Side-chain changes in a nanobody against a BlaI/MecI/CopY family regulator

The surface covered by this nanobody is formed by two helical stretches and nearby loop residues, and it mixes hydrophobic side chains with charged and polar ones. It belongs to a BlaI/MecI/CopY family transcriptional regulator from an uncultured Acetatifactor species. All structures and binding outcomes here are computed predictions, with no experiment behind them.

Target sequence: MKGKHQLTKTEYEIMCLLWQHPGRIKTKEVLGKMNLSGKNWKRQTLNTLLYRLDQKQLVERTHAYVESIASKERLLQLQTQDMLDDLYGGEYLNFIAALTKNTSIENILDECNVPQSLMLN

Starting nanobody: QVQLVESGGGLVQAGGSLRLSCAASGITFSTYSMGWYRQAPGKERELVAGINANTGSTYYADSVKGRFTISRDNAKNTVYLQMNSLKPEDTAVYYCAAHRPGSVLPAYWGQGTQVTVSS

Numbering runs sequentially along each chain, without an antibody scheme. At the start, V104 and L105 in the binder's CDR3 lie against target L17 and its neighbors. Binder S33 in CDR1 meets target L36, Y59 in CDR2 rests on target G32, and framework residues reach target K28, E29 and K33. Each candidate alters the best design so far, called the template, and every change is in the binder.

The first candidate combines Y59I in CDR2 with L105F in CDR3 and is far inferior by the score. Y59 lies on target G32 and L105 on target L17 and Q20, but the variant has no reliable pose, so neither change can be blamed separately.

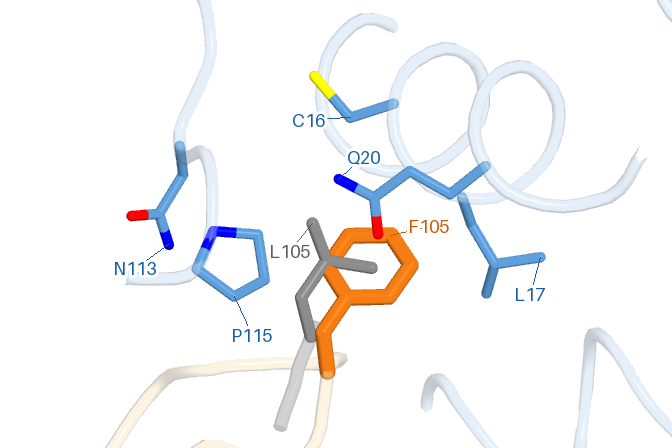
L105F beside target C16, L17 and Q20, with the old side chain gray, the new one orange and target residues blue. Throughout, dashed lines are the polar contacts of just the one model drawn; the text counts only contacts that most of the models share.

With A53V in CDR2, V104Y and L105F, the candidate is inferior by the score. A53 has no steady contact, while V104 sits among target E13, L17, M34 and S37. All three side chains grow, and the model cannot place the result with confidence.

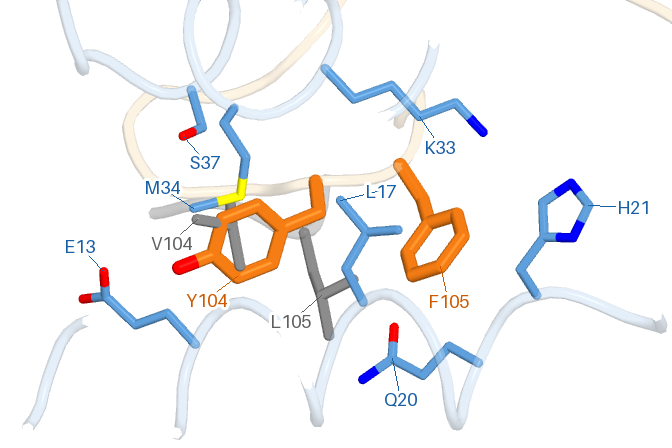
V104Y and L105F near target L17, Q20, K33 and M34.

Pairing G50L with Y59E in CDR2 gives a design far inferior by the score, with no dependable pose. G50 only grazes target L36, so leucine may lack room. Glutamate also replaces the ring over target G32 with a charge that could be costly to bury.

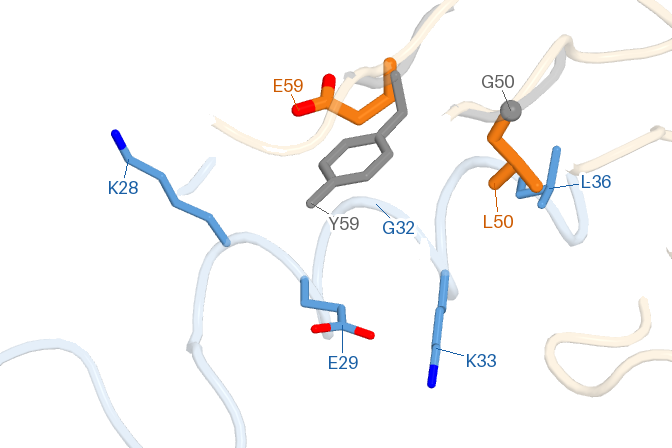
Y59E and G50L, overlaid on the template's pose, near target E29, G32 and L36.

Next come S33T, S103N and L105F, together superior by the score, and all three enter the template. F105 keeps target L17 and Q20 and adds C16, suggesting that the ring covers more hydrophobic surface. T33 stays against target L36 but loses serine's backbone hydrogen bond, and N103 in CDR3, like the serine before it, only brushes target S37. Elsewhere, binder Y59 gains target K33 and L36, binder L47 leaves target E29, and the salt bridge from binder D62 moves from target K28 to K26. No one change can take the credit.

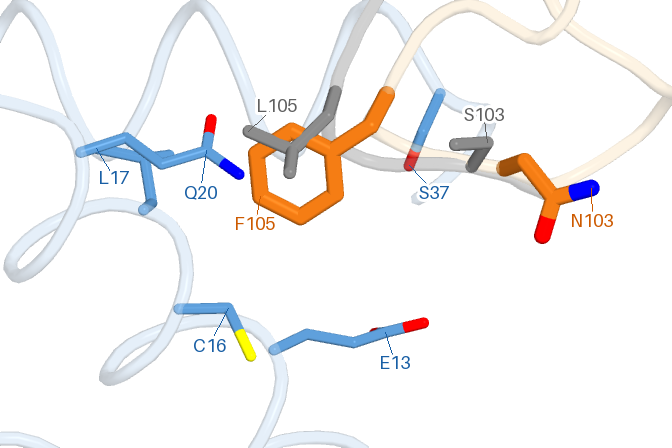
L105F and S103N beside target C16, L17, Q20 and S37.

T33S, N54R and V104I make a candidate far inferior by the score. The changes remove a methyl group beside target L36, add a charge at a CDR2 position without steady contacts, and enlarge the residue against target E13, M34 and S37. No convincing pose remains to tell these effects apart.

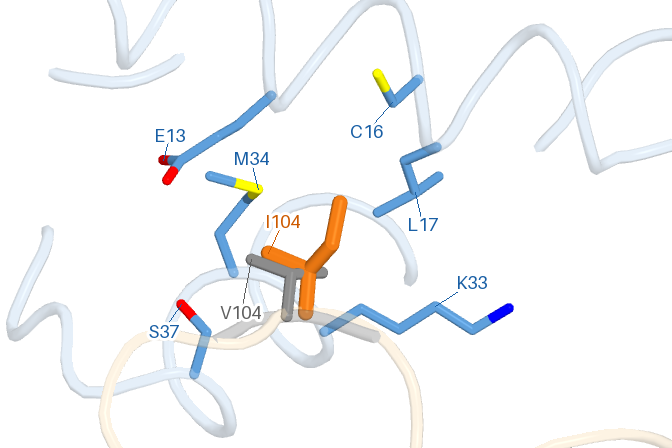
V104I among target E13, L17, M34 and S37.

Y59W alone proves inferior by the score. Tryptophan keeps tyrosine's contacts with target G32, K33 and L36 and adds E29. The contacts do not explain the decline, and they show that touching more residues need not improve a design.

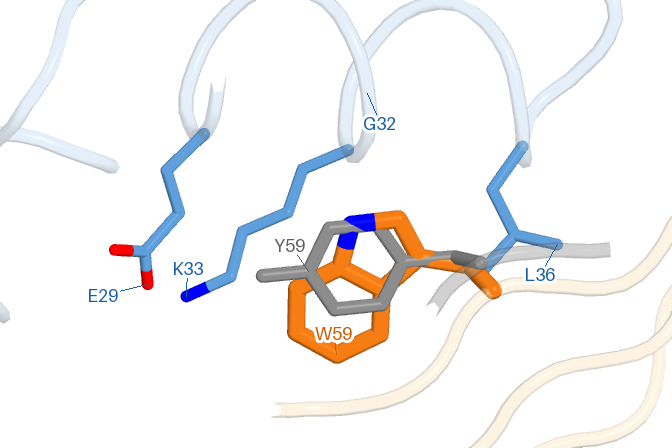
Y59W over target E29, G32, K33 and L36.

Another single change, F105R, is far inferior by the score. Phenylalanine rests on target C16, L17 and Q20, whereas the arginine variant cannot be placed reliably. A flexible, charged side chain probably suits this largely nonpolar spot poorly.

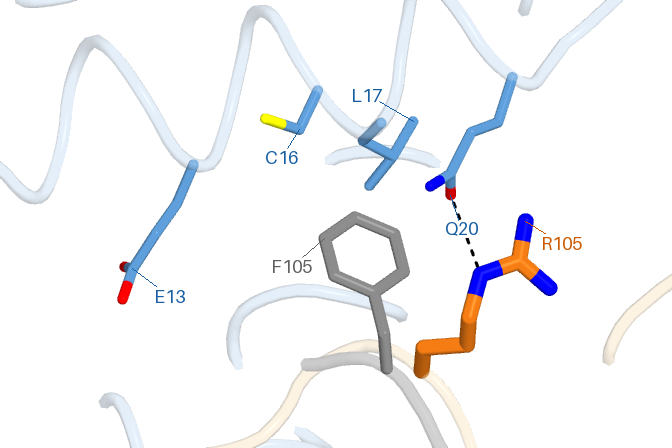
F105R beside target C16, L17 and Q20.

The pair S57A and V104Y is superior by the score and is carried forward. The pose shifts: Y104 keeps target M34 and S37, trades E13 for C16 and L17, and makes backbone hydrogen bonds with Q20 and K33. Tyrosine plausibly suits a site that offers both hydrophobic surface and polar partners. In the framework, Y37 gains a hydrogen bond to target K33 and E44 a salt bridge to target K26. In CDR2, A57 gives up serine's faint contact with target L36. Y104 is the likelier contributor, though it is not isolated, and it also appeared in the inferior second candidate.

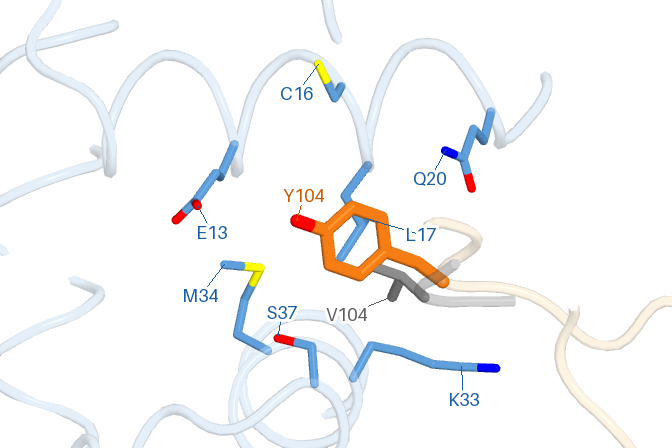
V104Y among target C16, L17, Q20, K33 and M34, with the old binder overlaid on the new pose.

Applying T33S, A57S and Y104V leaves the design far inferior by the score and without a trustworthy pose. The tyrosine's packing and hydrogen bonds are given up. Yet this sequence differs from the previous template only by T33S, so threonine's methyl group beside target L36 appears to matter in this background, although the starting design manages with serine.

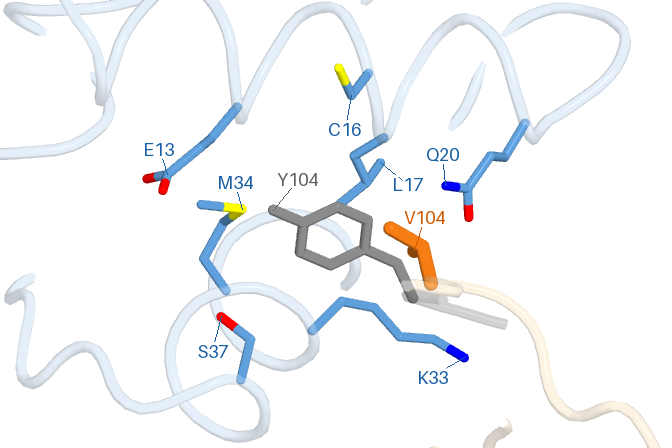
Y104V, overlaid on the template's pose, near target C16, L17, Q20 and M34.

On its own, Y59I is inferior by the score. Tyrosine now covers target G32, N35 and L36, and the shorter isoleucine retains only the last two. Binder L47 also loses target L36, and Y104 its hydrogen bond to target K33, so the cost may spread beyond the changed residue.

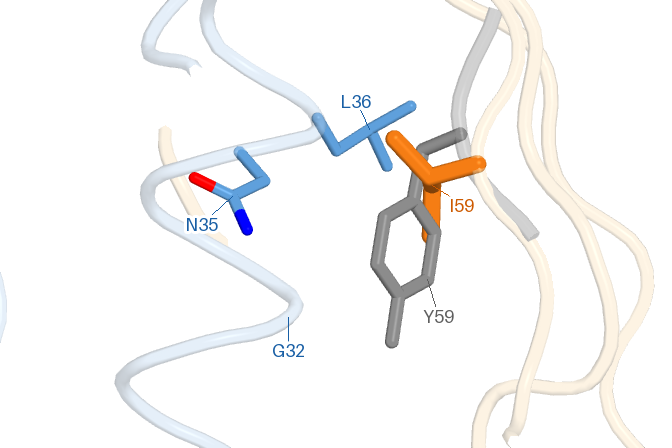
Y59I beside target G32, N35 and L36.

T33E, Y59Q and Y104L together are far inferior by the score. They put a charge against target L36 and remove the aromatic rings from both the G32 and L17 regions of the target. Any of these could account for the loss of a confident pose.

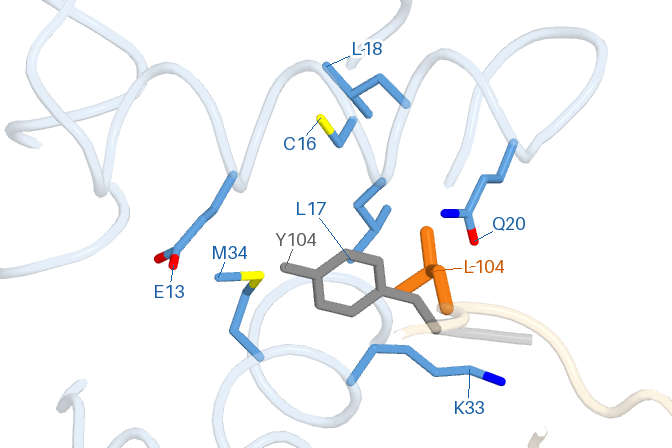
Y104L, overlaid on the template's pose, near target C16, L17 and M34.

The candidate carrying N52E, Y104F and F105M comes out far inferior by the score, and its placement is uncertain. N52 in CDR2 hydrogen bonds to the backbone of target L36 and S37, and glutamate cannot donate such bonds as an amide can. Position 104 also loses its hydroxyl, and position 105 the ring that now spans target L17, Q20, H21, I25 and K33.

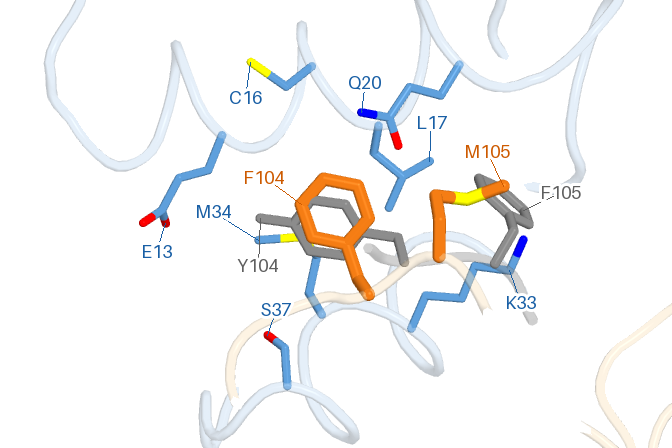
Y104F and F105M near target L17, Q20, K33 and M34.

Combining A57S with Y59I is inferior by the score. Position 57 has no steady contact either way, and this time isoleucine keeps target G32, N35 and L36. Binder Y104 gains packing against target K33, while binder L47 again loses target L36, perhaps a small cost of removing the ring at 59.

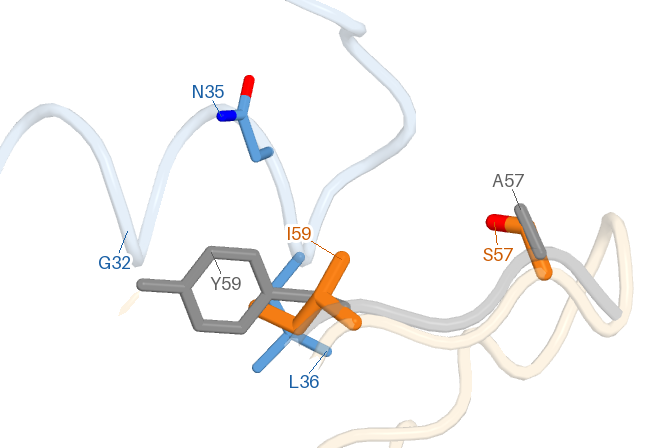
Y59I and A57S near target G32, N35 and L36.

A57S, Y59I and H99T yield a design superior by the score, which becomes the template. I59 covers the same target residues as tyrosine. H99 in CDR3 skims target K33 and L36, whereas T99 makes no steady contact. Only H99T separates this candidate from the preceding one, so it earns the credit in this background. The contacts offer no reason, since the L47 contact with target L36 and the Y104 hydrogen bond to target K33 both disappear. The smaller residue may let CDR3 settle more easily.

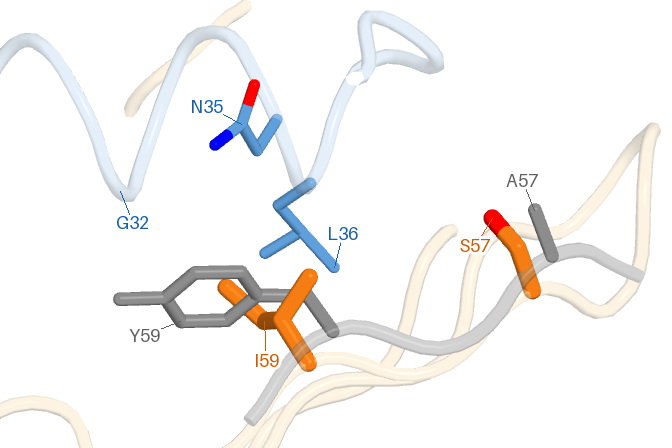
Y59I and A57S beside target G32, N35 and L36.

With I51R, N52K and F105R, the result is far inferior by the score and has no credible pose. Three positive charges replace a CDR2 residue at the edge of target L36, the amide that bonds to the target backbone, and the ring on target L17 and I25. Repulsion from target K33 may contribute.

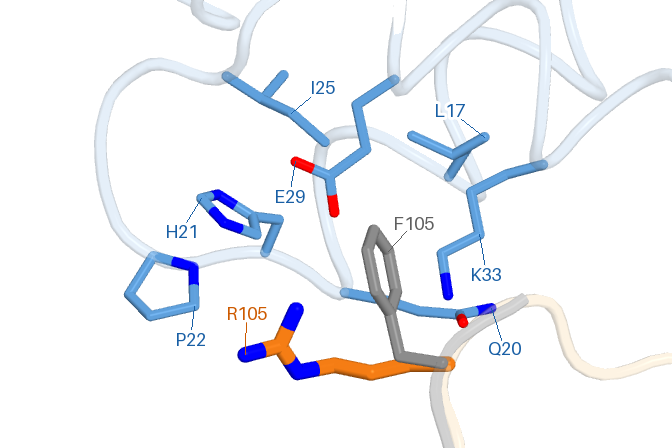
F105R, overlaid on the template's pose, near target L17, Q20, I25 and K33.

T33V with G50L is far inferior by the score. Both positions face target L36, and although both changes add hydrophobicity, the pose becomes unreliable. Leucine may crowd this spot, as suspected earlier, or threonine's hydroxyl may be needed.

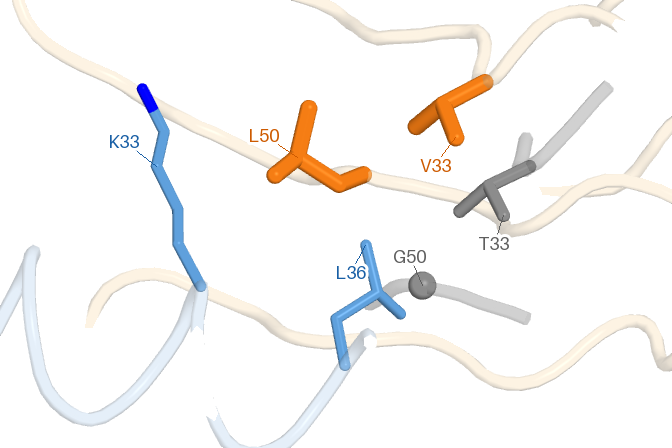
G50L and T33V near target K33 and L36.

The set T33R, N103V and Y104S is far inferior by the score, again without a settled pose. N103 has only marginal contact with target Q20, so the other changes are likelier causes. Arginine brings bulk and charge to target L36, and serine is too small to cover target C16, L17, K33, M34 and S37 as tyrosine does.

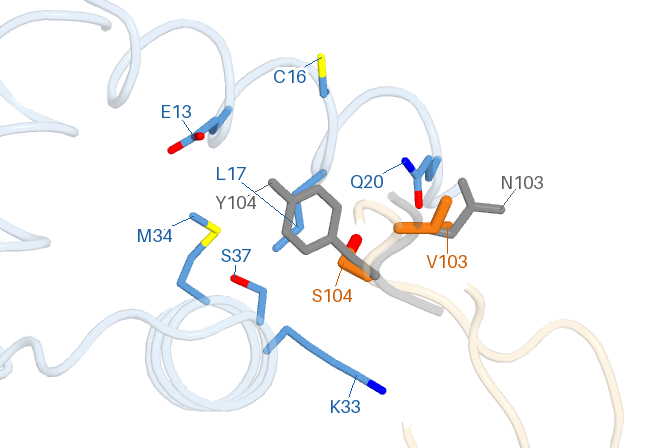
Y104S and N103V, overlaid on the template's pose, near target C16, L17, Q20 and M34.

R100P in CDR3 is superior by the score and is kept. Neither residue has a steady target contact, so the interface does not explain the gain. Proline may stiffen the loop in a useful shape, or removing a positive charge may help against a surface bearing lysines.

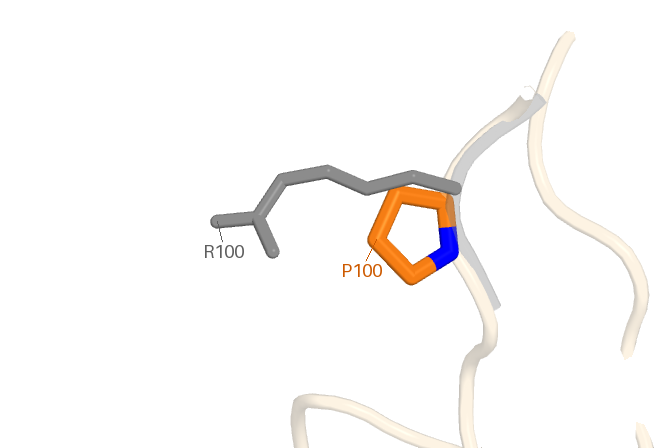
R100P, with no target residue close enough to be drawn.

This last template is the best design overall, far superior to the start by the score, with a confidently predicted interface. It carries S33T, Y59I, H99T, R100P, S103N, V104Y and L105F.

Final nanobody: QVQLVESGGGLVQAGGSLRLSCAASGITFSTYTMGWYRQAPGKERELVAGINANTGSTIYADSVKGRFTISRDNAKNTVYLQMNSLKPEDTAVYYCAATPPGNYFPAYWGQGTQVTVSS

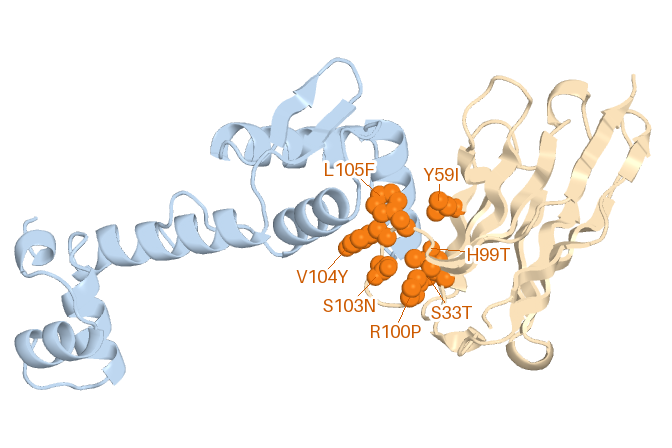
The final complex, with the target pale blue, the binder pale orange and side chains that differ from the start as orange spheres.

For this target, the predictions favor two aromatic residues in CDR3. Binder Y104 covers target C16, L17, M34 and S37 and makes a backbone hydrogen bond with Q20, as does binder G102, while F105 spans target L17, Q20, H21, I25 and K33. Around target L36, they favor a compact threonine at binder position 33, an amide at 52 to bond with the backbone, and a hydrophobic face at 59. Tyrosine beats isoleucine and tryptophan there when compared directly, though isoleucine serves alongside T99. Framework Y37 and E44 supply polar partners for target K33 and K26, and T99 and P100 help without steady contact.

The clearest change to avoid is arginine at binder position 105. The predictions also disfavor charges at 33, 52 and 59, leucine at 50 and replacement of the tyrosine at 104, although those warnings come from candidates with several changes at once.